Tuning a nanobody against acyl-CoA thioesterase

The target is an acyl-CoA thioesterase from Actinomycetes: MKGYEYRHVVGIEDTDLLGNVNYVNYVRWQGRAREMCMRDYAPDVAAGFSDGVRLLTVSCQCEYLRELTLFDEVVVRMGLGELGQTQMVMTFEYWRRLPEGEELVATGEQRVACVRAENGHMVPARIPESMRRLMDAVTAGRR

The starting nanobody, numbered sequentially rather than by an antibody scheme, is: QVQLQESGGGLVQPGGSLRLSCAASGTDVSINPMGWYRQAPGKERELVASISSFGWTTYAESVEGRFTISRDNVKNTLYLQMNSLKPEDTAMYYCRDYRSNSWGQGTQVTVSS

A model of the two together, with the target as the first chain:
Amino acid sequence: MKGYEYRHVVGIEDTDLLGNVNYVNYVRWQGRAREMCMRDYAPDVAAGFSDGVRLLTVSCQCEYLRELTLFDEVVVRMGLGELGQTQMVMTFEYWRRLPEGEELVATGEQRVACVRAENGHMVPARIPESMRRLMDAVTAGRR
Amino acid sequence: QVQLQESGGGLVQPGGSLRLSCAASGTDVSINPMGWYRQAPGKERELVASISSFGWTTYAESVEGRFTISRDNVKNTLYLQMNSLKPEDTAMYYCRDYRSNSWGQGTQVTVSS
């Protein structure tokens, strides 16, 4: 599979009184895409804390281009932006599916850091090998 | 201001190949999602292929395995390689920049014996 894809149908719980998707849900969907990707391609990544390593979200952002409304089918496509020693950036594109094609409705980014507890402090840790393999699989799906 | 210019269309026999080009300015093909659409006479414009900023590709079922979308980041150009062409591929083909929702003027592809 090229990249990772999280599918969601906009429900009433996602929308405000005017029928538009509440902006915070886009960030929630980033989290869903990330966690489902880890479950599907690197289930041992969730157990990476067995080495005392944790994944912390450093930042996330969304740029909203077009509105989503109730019952829109949204596809969130996750890719790799940066892969460093202790941090990585994941990228997100939010697509509305249409009978005749698709429409880009938003973009996003999320920076995560790997940390380890040492002497009561959280310090930077190297990205686990299983997470590097996950990001390689996501990148290899690009063409 | 985004400008998209398609080229490479023409008349081809069934089973033949063409490569379409979309030269872009005012947008960066390497970081903006791009797509190819087509419109046959009397039909709605439909997605043929798209490529995300990070290389995710999507194809219409009718062209899967025959068409390939790609890009040249140095030339800032989007491509559509069309192989094993069929008469039903006859259409005007358009390039799209999804971020700006800009379209090119189109290039005609005609597949006939």
């Amino acid at each position: 599979m090229k990249g990772y894809e999280y599918r969601h149908v906009v429900g009433i719980e996602d929308t405000d009184l005017l029928g538009n998707v509440n902006y915070v849900n886009y960030v929630r969907w980033q989290g869903r895409a990330r966690e489902m990707c880890m479950r599907d391609y690197a289930p041992d990544v969730a157990a990476g804390f067995s080495d005392g390593v944790r994944l912390l979200t450093v930042s996330c952002q969304c740029e909203y281009l077009r509105e989503l409304t109730l019952f829109d089918e949204v596809v969130v496509r996750m890719g790799l932006g940066e892969l460093g020693q202790t941090q990585m950036v994941m990228t997100f594109e939010y697509w509305r599916r249409l009978p005749e094609g698709e429409e880009l409705v938003a973009t996003g980014e999320q920076r995560v850091a790997c940390v380890r507890a040492e002497n009561g402090h959280m310090v930077p840790a190297r990205i686990p090998e299983s997470m590097r393999r996950l990001m390689d699989a996501v990148t290899a799906g690009r063409r | 201001q985004v400008q998209l210019q398609e080229s490479g269309g023409g008349l081809v026999q069934p089973g033949g190949s063409l490569r379409l080009s979309c030269a872009a300015s005012g947008t960066d093909v390497s970081i903006n999602p791009m797509g190819w659409y087509r419109q046959a006479p009397g039909k709605e414009r439909e997605l043929v292929a798209s490529i995300s900023s990070f290389g995710w590709t999507t194809y219409a079922e009718s062209v899967e395995g025959r068409f390939t979308i790609s890009r040249d980041n140095v030339k800032n150009t989007l491509y559509l390689q069309m192989n094993s062409l069929k008469p039903e591929d006859t259409a005007m083909y358009y390039c799209r920049d999804y971020r700006s929702n800009s379209w090119g003027q189109g290039t005609q592809v005609t597949v006939s014996s």

Every structure and effect on binding here is a computer prediction, not a measurement.

Problem: Say we make Y98V in the binder's CDR3 loop, where tyrosine rests against target W95 and L104 and its backbone hydrogen-bonds to R66. Is the prediction a gain, a loss or no real change in binding?

Solution: A loss, with no reliable placement on the target. Valine is probably too short to cover that hydrophobic patch. The starting sequence remains the working design.

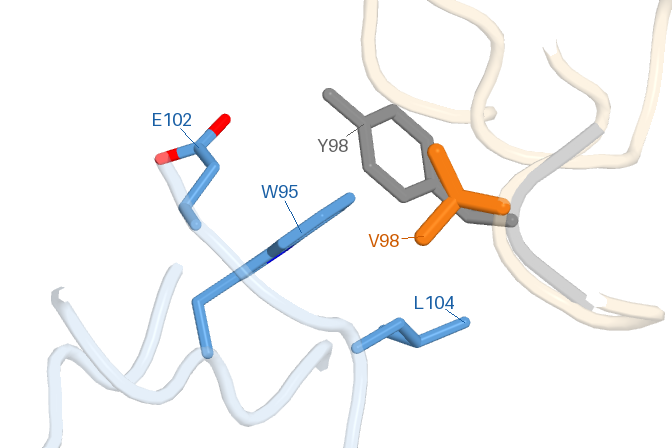
Y98V overlaid on the earlier pose, with the old side chain gray, the new one orange, and target W95, E102 and L104 blue. Only one of the repeated predictions is pictured each time, with dashes for its possible hydrogen bonds; the text counts only contacts that most of the models share.

Problem: W56G removes a CDR2 tryptophan lying across target K2, G3, Y4, E5 and R77. Is this variant predicted to outperform the working design at binding?

Solution: No, it underperforms, and its position is uncertain. Glycine likely leaves that broad surface uncovered and loosens the loop.

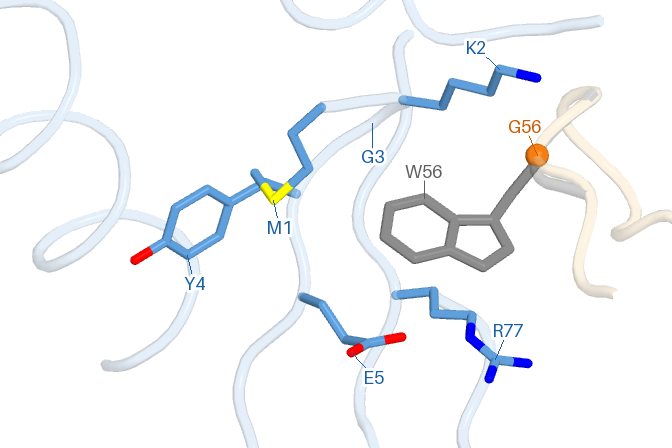
W56G overlaid on the earlier pose, near target K2, Y4 and R77.

Problem: F54S, W56S and N101G come together. Binder F54 contacts target R77, M78, G79, E93 and R142, W56 covers the target's N-terminus, and N101 meets target R66. Is modelled binding tighter or weaker?

Solution: Weaker, with no dependable pose. Losing two aromatic rings is a plausible cause, though no change is isolated.

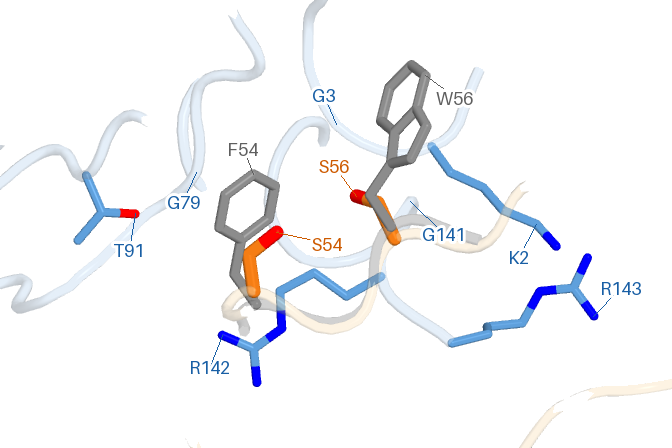
F54S and W56S overlaid on the earlier pose, near target K2, G79 and R142.

Problem: Suppose we combine S53I, G55L and T57S. Binder S53 and T57 hydrogen-bond to target E93 and K2 respectively, while G55 grazes target R142. Does predicted binding rise, fall or hold?

Solution: It falls, and the binder's placement is unclear. Two bulkier side chains may crowd the loop, and isoleucine cannot replace serine's hydrogen bond.

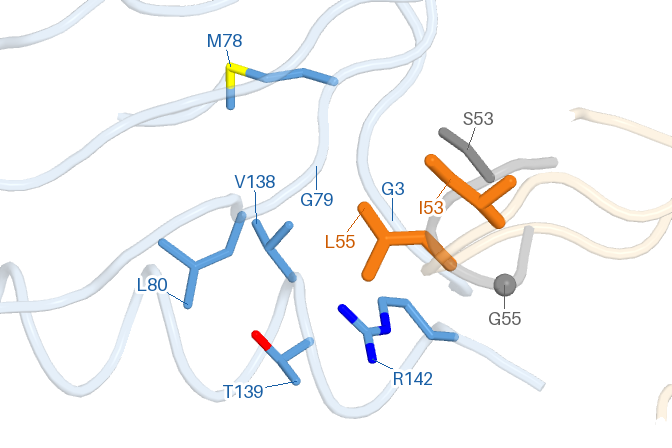
G55L and S53I overlaid on the earlier pose, near target M78, G79 and R142.

Problem: This round brings S50N, F54E and T58D. Binder S50 hydrogen-bonds to target E102, F54 covers the target strand around M78, and T58 brushes target R77 and E102. Does the variant beat the working design in predicted binding?

Solution: No, it does worse and lacks a trustworthy pose. Two new negative charges may be unwelcome near target E93 and E102.

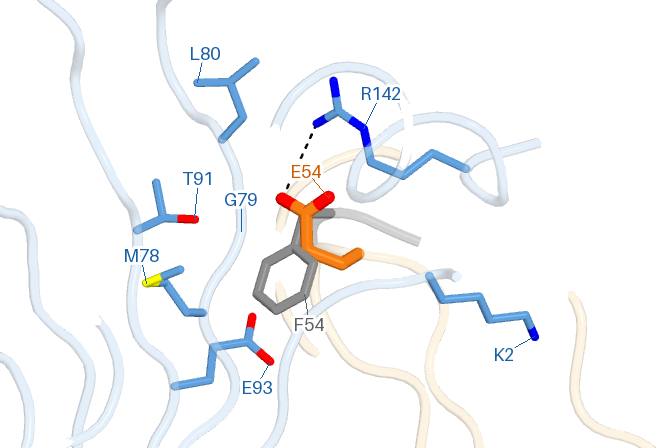
F54E beside target M78, G79, E93 and R142.

Problem: R99L replaces a binder arginine that forms a salt bridge with target E63 and a hydrogen bond with T107. Should we expect a weaker or stronger hold?

Solution: Weaker, and the model cannot place the binder with confidence. Leucine has neither charge nor side-chain hydrogen-bond donors, which likely matters at this polar spot.

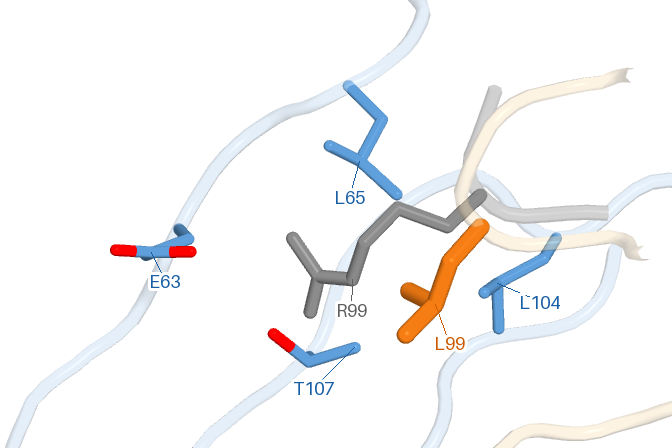
R99L beside target E63, L65 and T107.

Problem: Say we introduce P33F, I51A and F54L. Binder P33 sits against target W95 and L104, I51 has no consistent target contact, and F54 lies over target R77 to G79. Predicted gain, loss or neither?

Solution: A loss, leaving the binding geometry unresolved. Replacing proline could reshape CDR1 and leucine lacks a flat ring, but their effects cannot be separated.

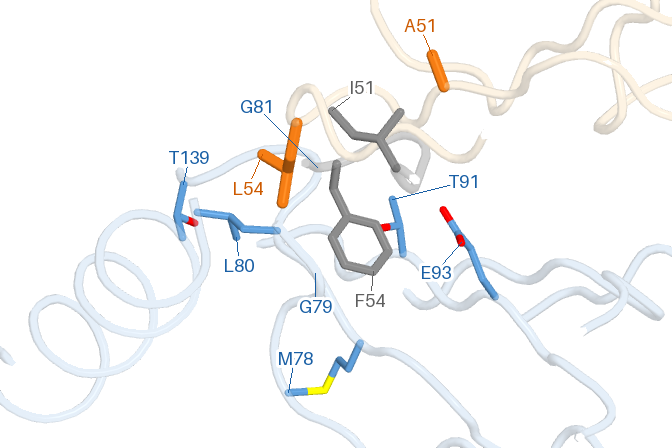
F54L and I51A with target M78, G79 and E93.

Problem: S52L, G55K and T58V alter light contacts: S52 with target E93, G55 with target R142, and T58 with target R77 and E102. Is the variant expected to outdo the working design?

Solution: No, it falls short, without a convincing pose. Lysine near target R142 might be repelled, but such faint contacts explain little.

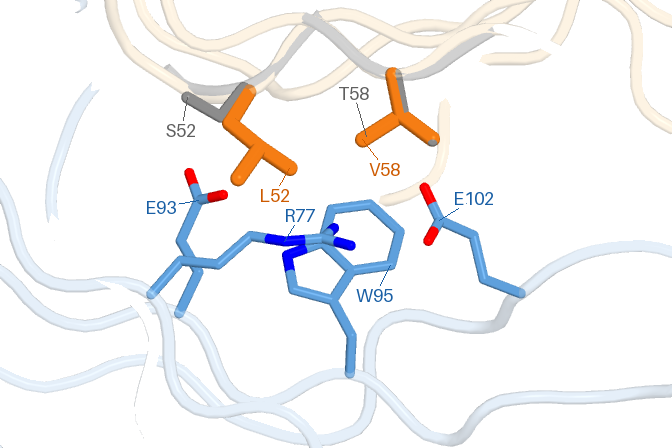
S52L and T58V overlaid on the earlier pose, near target R77, E93, W95 and E102.

Problem: Now take I51F, Y98H and N101D. Binder I51 has no regular target partner, Y98 leans on target W95 and L104, and N101 touches target R66. Is computed binding stronger or weaker?

Solution: Weaker, with the placement in doubt. Smaller, more polar histidine may suit the hydrophobic patch poorly, though either companion change could contribute.

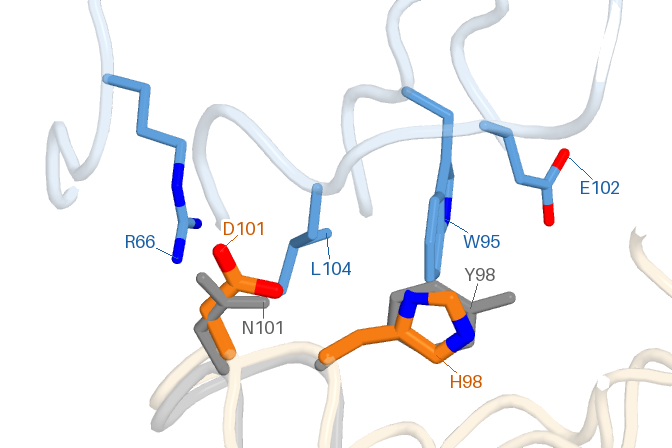
Y98H and N101D beside target R66, W95 and L104.

Problem: Imagine pairing W56S with T57K. Binder W56 spans target K2 to E5 and R77, and T57 hydrogen-bonds to target K2. Does modelled binding improve, decline or stay level?

Solution: It declines, and no clear pose emerges. Losing the large ring probably hurts, and the new lysine may repel target K2.

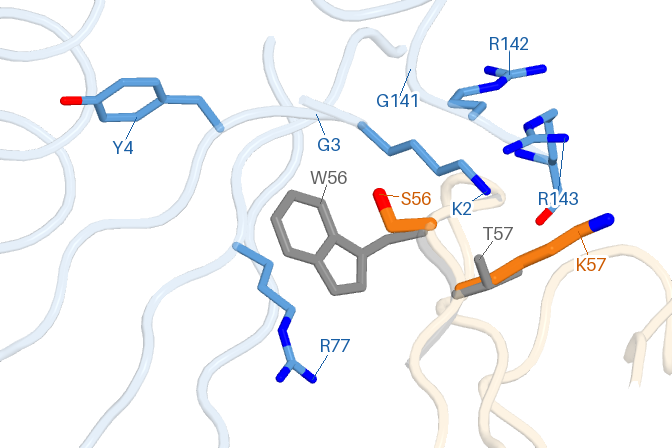
W56S and T57K overlaid on the earlier pose, near target K2, G3 and R77.

Problem: S53Y and Y98L replace a serine bonded to target E93 and a ring lying on target W95 and L104. Does the pair surpass the working design in predicted binding?

Solution: No, it trails, and its contacts cannot be trusted. Tyrosine may be too large at 53, or leucine the wrong shape at 98.

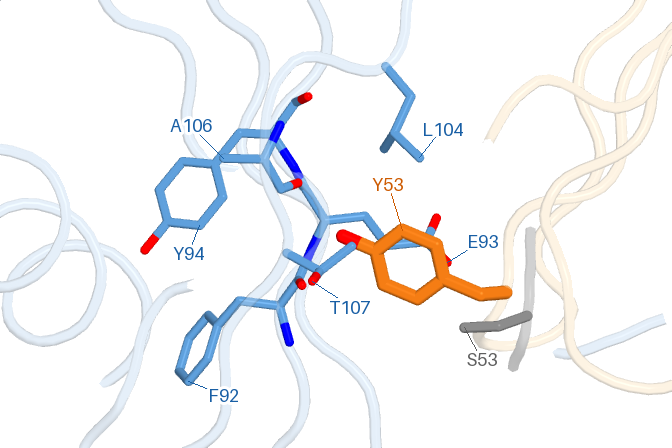
S53Y overlaid on the earlier pose, near target E93, Y94 and L104.

Problem: Y98F removes only the hydroxyl from the binder ring beside target W95 and L104. Is the variant predicted to bind less or more tightly?

Solution: More tightly, so Y98F enters the working design. Phenylalanine keeps both packing partners and the backbone bond to target R66, suggesting that the ring matters more than its hydroxyl. Binder R96 also comes near the similarly charged target R66. These contacts do not explain the gain.

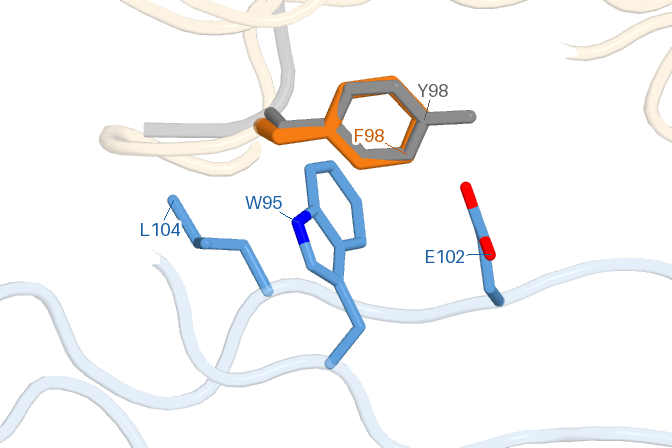
Y98F beside target W95, E102 and L104.

Problem: Say we add S52Y and T58S. Binder S52 only skims target E93, as T58 does target R77 and E102. Is the computed result a gain, a loss or a tie?

Solution: A large gain, and both changes carry forward. Y52 nestles against target R77, W95 and E102 and hydrogen-bonds to R77 and E102, while S58 makes no lasting contact. Binder R96 leaves target R66 and bonds to the backbone of E102.

Tyrosine plausibly fills a gap with its ring while offering a hydroxyl to charged neighbours, which the earlier leucine could not do. Still, neither change is tested alone, so the credit belongs to the pair.

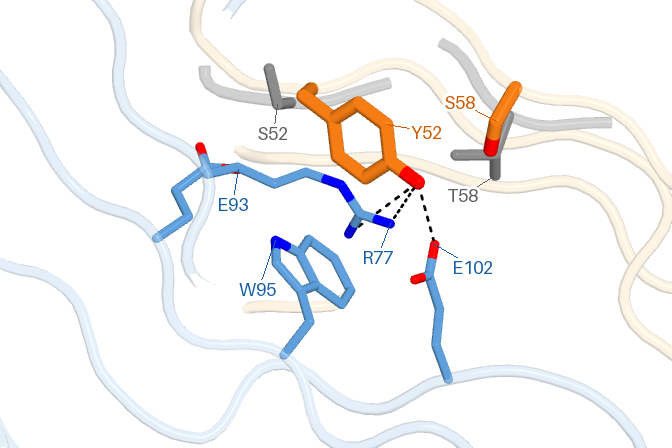
S52Y and T58S beside target R77, E93, W95 and E102.

Problem: F54Y adds a hydroxyl to the binder ring now contacting target R77, G79 and E93. Is it predicted to outperform the working design?

Solution: No, it underperforms by a wide margin and is dropped. Y54 keeps target G79 and both touches and hydrogen-bonds to T91, but loses R77 and E93. Accommodating the hydroxyl seems to shift the ring, costing more than the new bond repays.

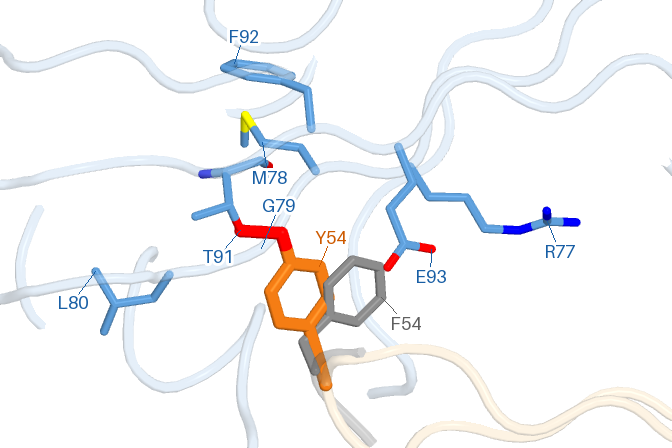
F54Y beside target R77, G79, T91 and E93.

Problem: F98L replaces the binder ring that now rests on target W95 and E102, its backbone bonded to R66. Is expected binding firmer or looser?

Solution: Far looser, with no credible pose, so F98 stays. Leucine is hydrophobic too, suggesting that this site needs a flat aromatic face.

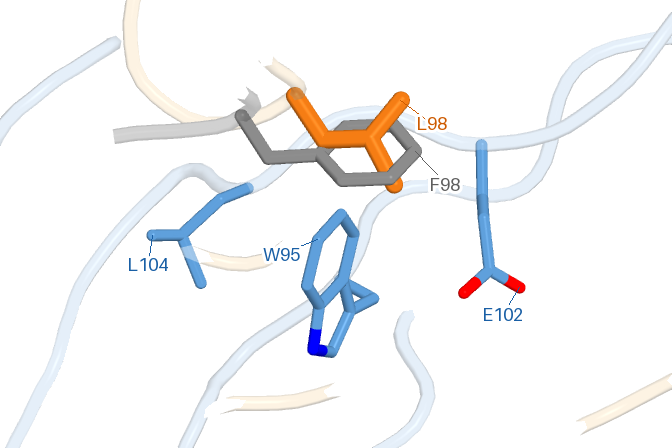
F98L beside target W95, E102 and L104.

Problem: Suppose we make S53G, Y59K and F98Y. Binder S53 bonds to target E93 through backbone and side chain, Y59 has no stable target contact, and F98 meets target W95, E102 and R66. Predicted gain, loss or no real change?

Solution: A gain, and all three are kept. G53 retains the backbone bond to target E93, while K59 finds no steady partner. Y98 preserves phenylalanine's contacts and adds target L104, and binder Y37 picks up target G101. Glycine may let the loop settle differently, but the cause is not isolated. Since phenylalanine wins the earlier direct comparison, this does not show that tyrosine itself is better.

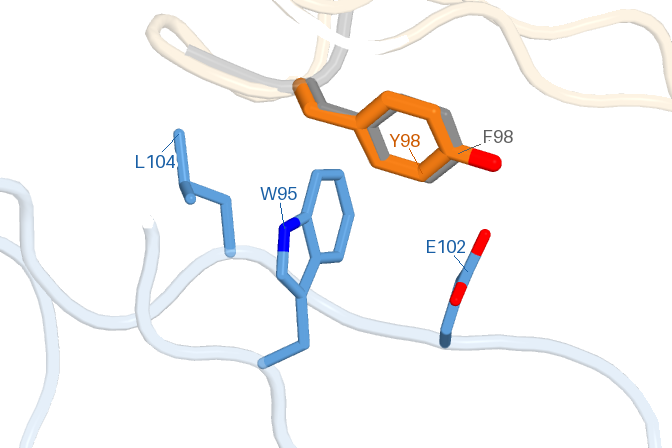
F98Y beside target W95, E102 and L104.

The best design carries S52Y, S53G, T58S and Y59K, with position 98 back to tyrosine. It has a confidently modelled interface and far better predicted binding than the start: QVQLQESGGGLVQPGGSLRLSCAASGTDVSINPMGWYRQAPGKERELVASIYGFGWTSKAESVEGRFTISRDNVKNTLYLQMNSLKPEDTAMYYCRDYRSNSWGQGTQVTVSS

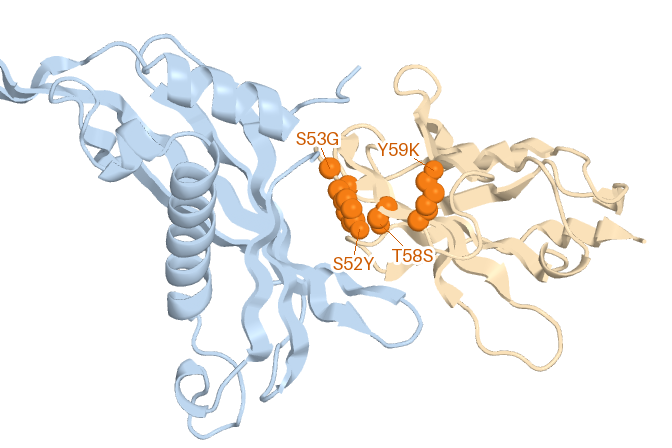
The final complex, with the target pale blue, the binder pale orange and side chains that differ from the start as orange spheres.

Against this target, the predictions favor aromatic side chains laid across its strands. In CDR2, that means tyrosine at 52 between target R77, W95 and E102, phenylalanine at 54 over target R77 to G79, and tryptophan at 56 against the target's N-terminus. Position 53 does best small, with its backbone bonded to target E93. In CDR3, they favor phenylalanine or tyrosine at 98 on target W95, and arginine at 99 opposite target E63.

The favored design also keeps binder P33 on target W95 and L104, and hydrogen bonds from binder Y37, L47, S50 and R96 to target E100 or E102. The predictions argue against aliphatic replacements at 98 or 99, stripping the ring from 56, and adding a hydroxyl at 54. Bulk at 53 or 55 and acidic residues in CDR2 also look unfavorable, though that evidence comes only from combined changes.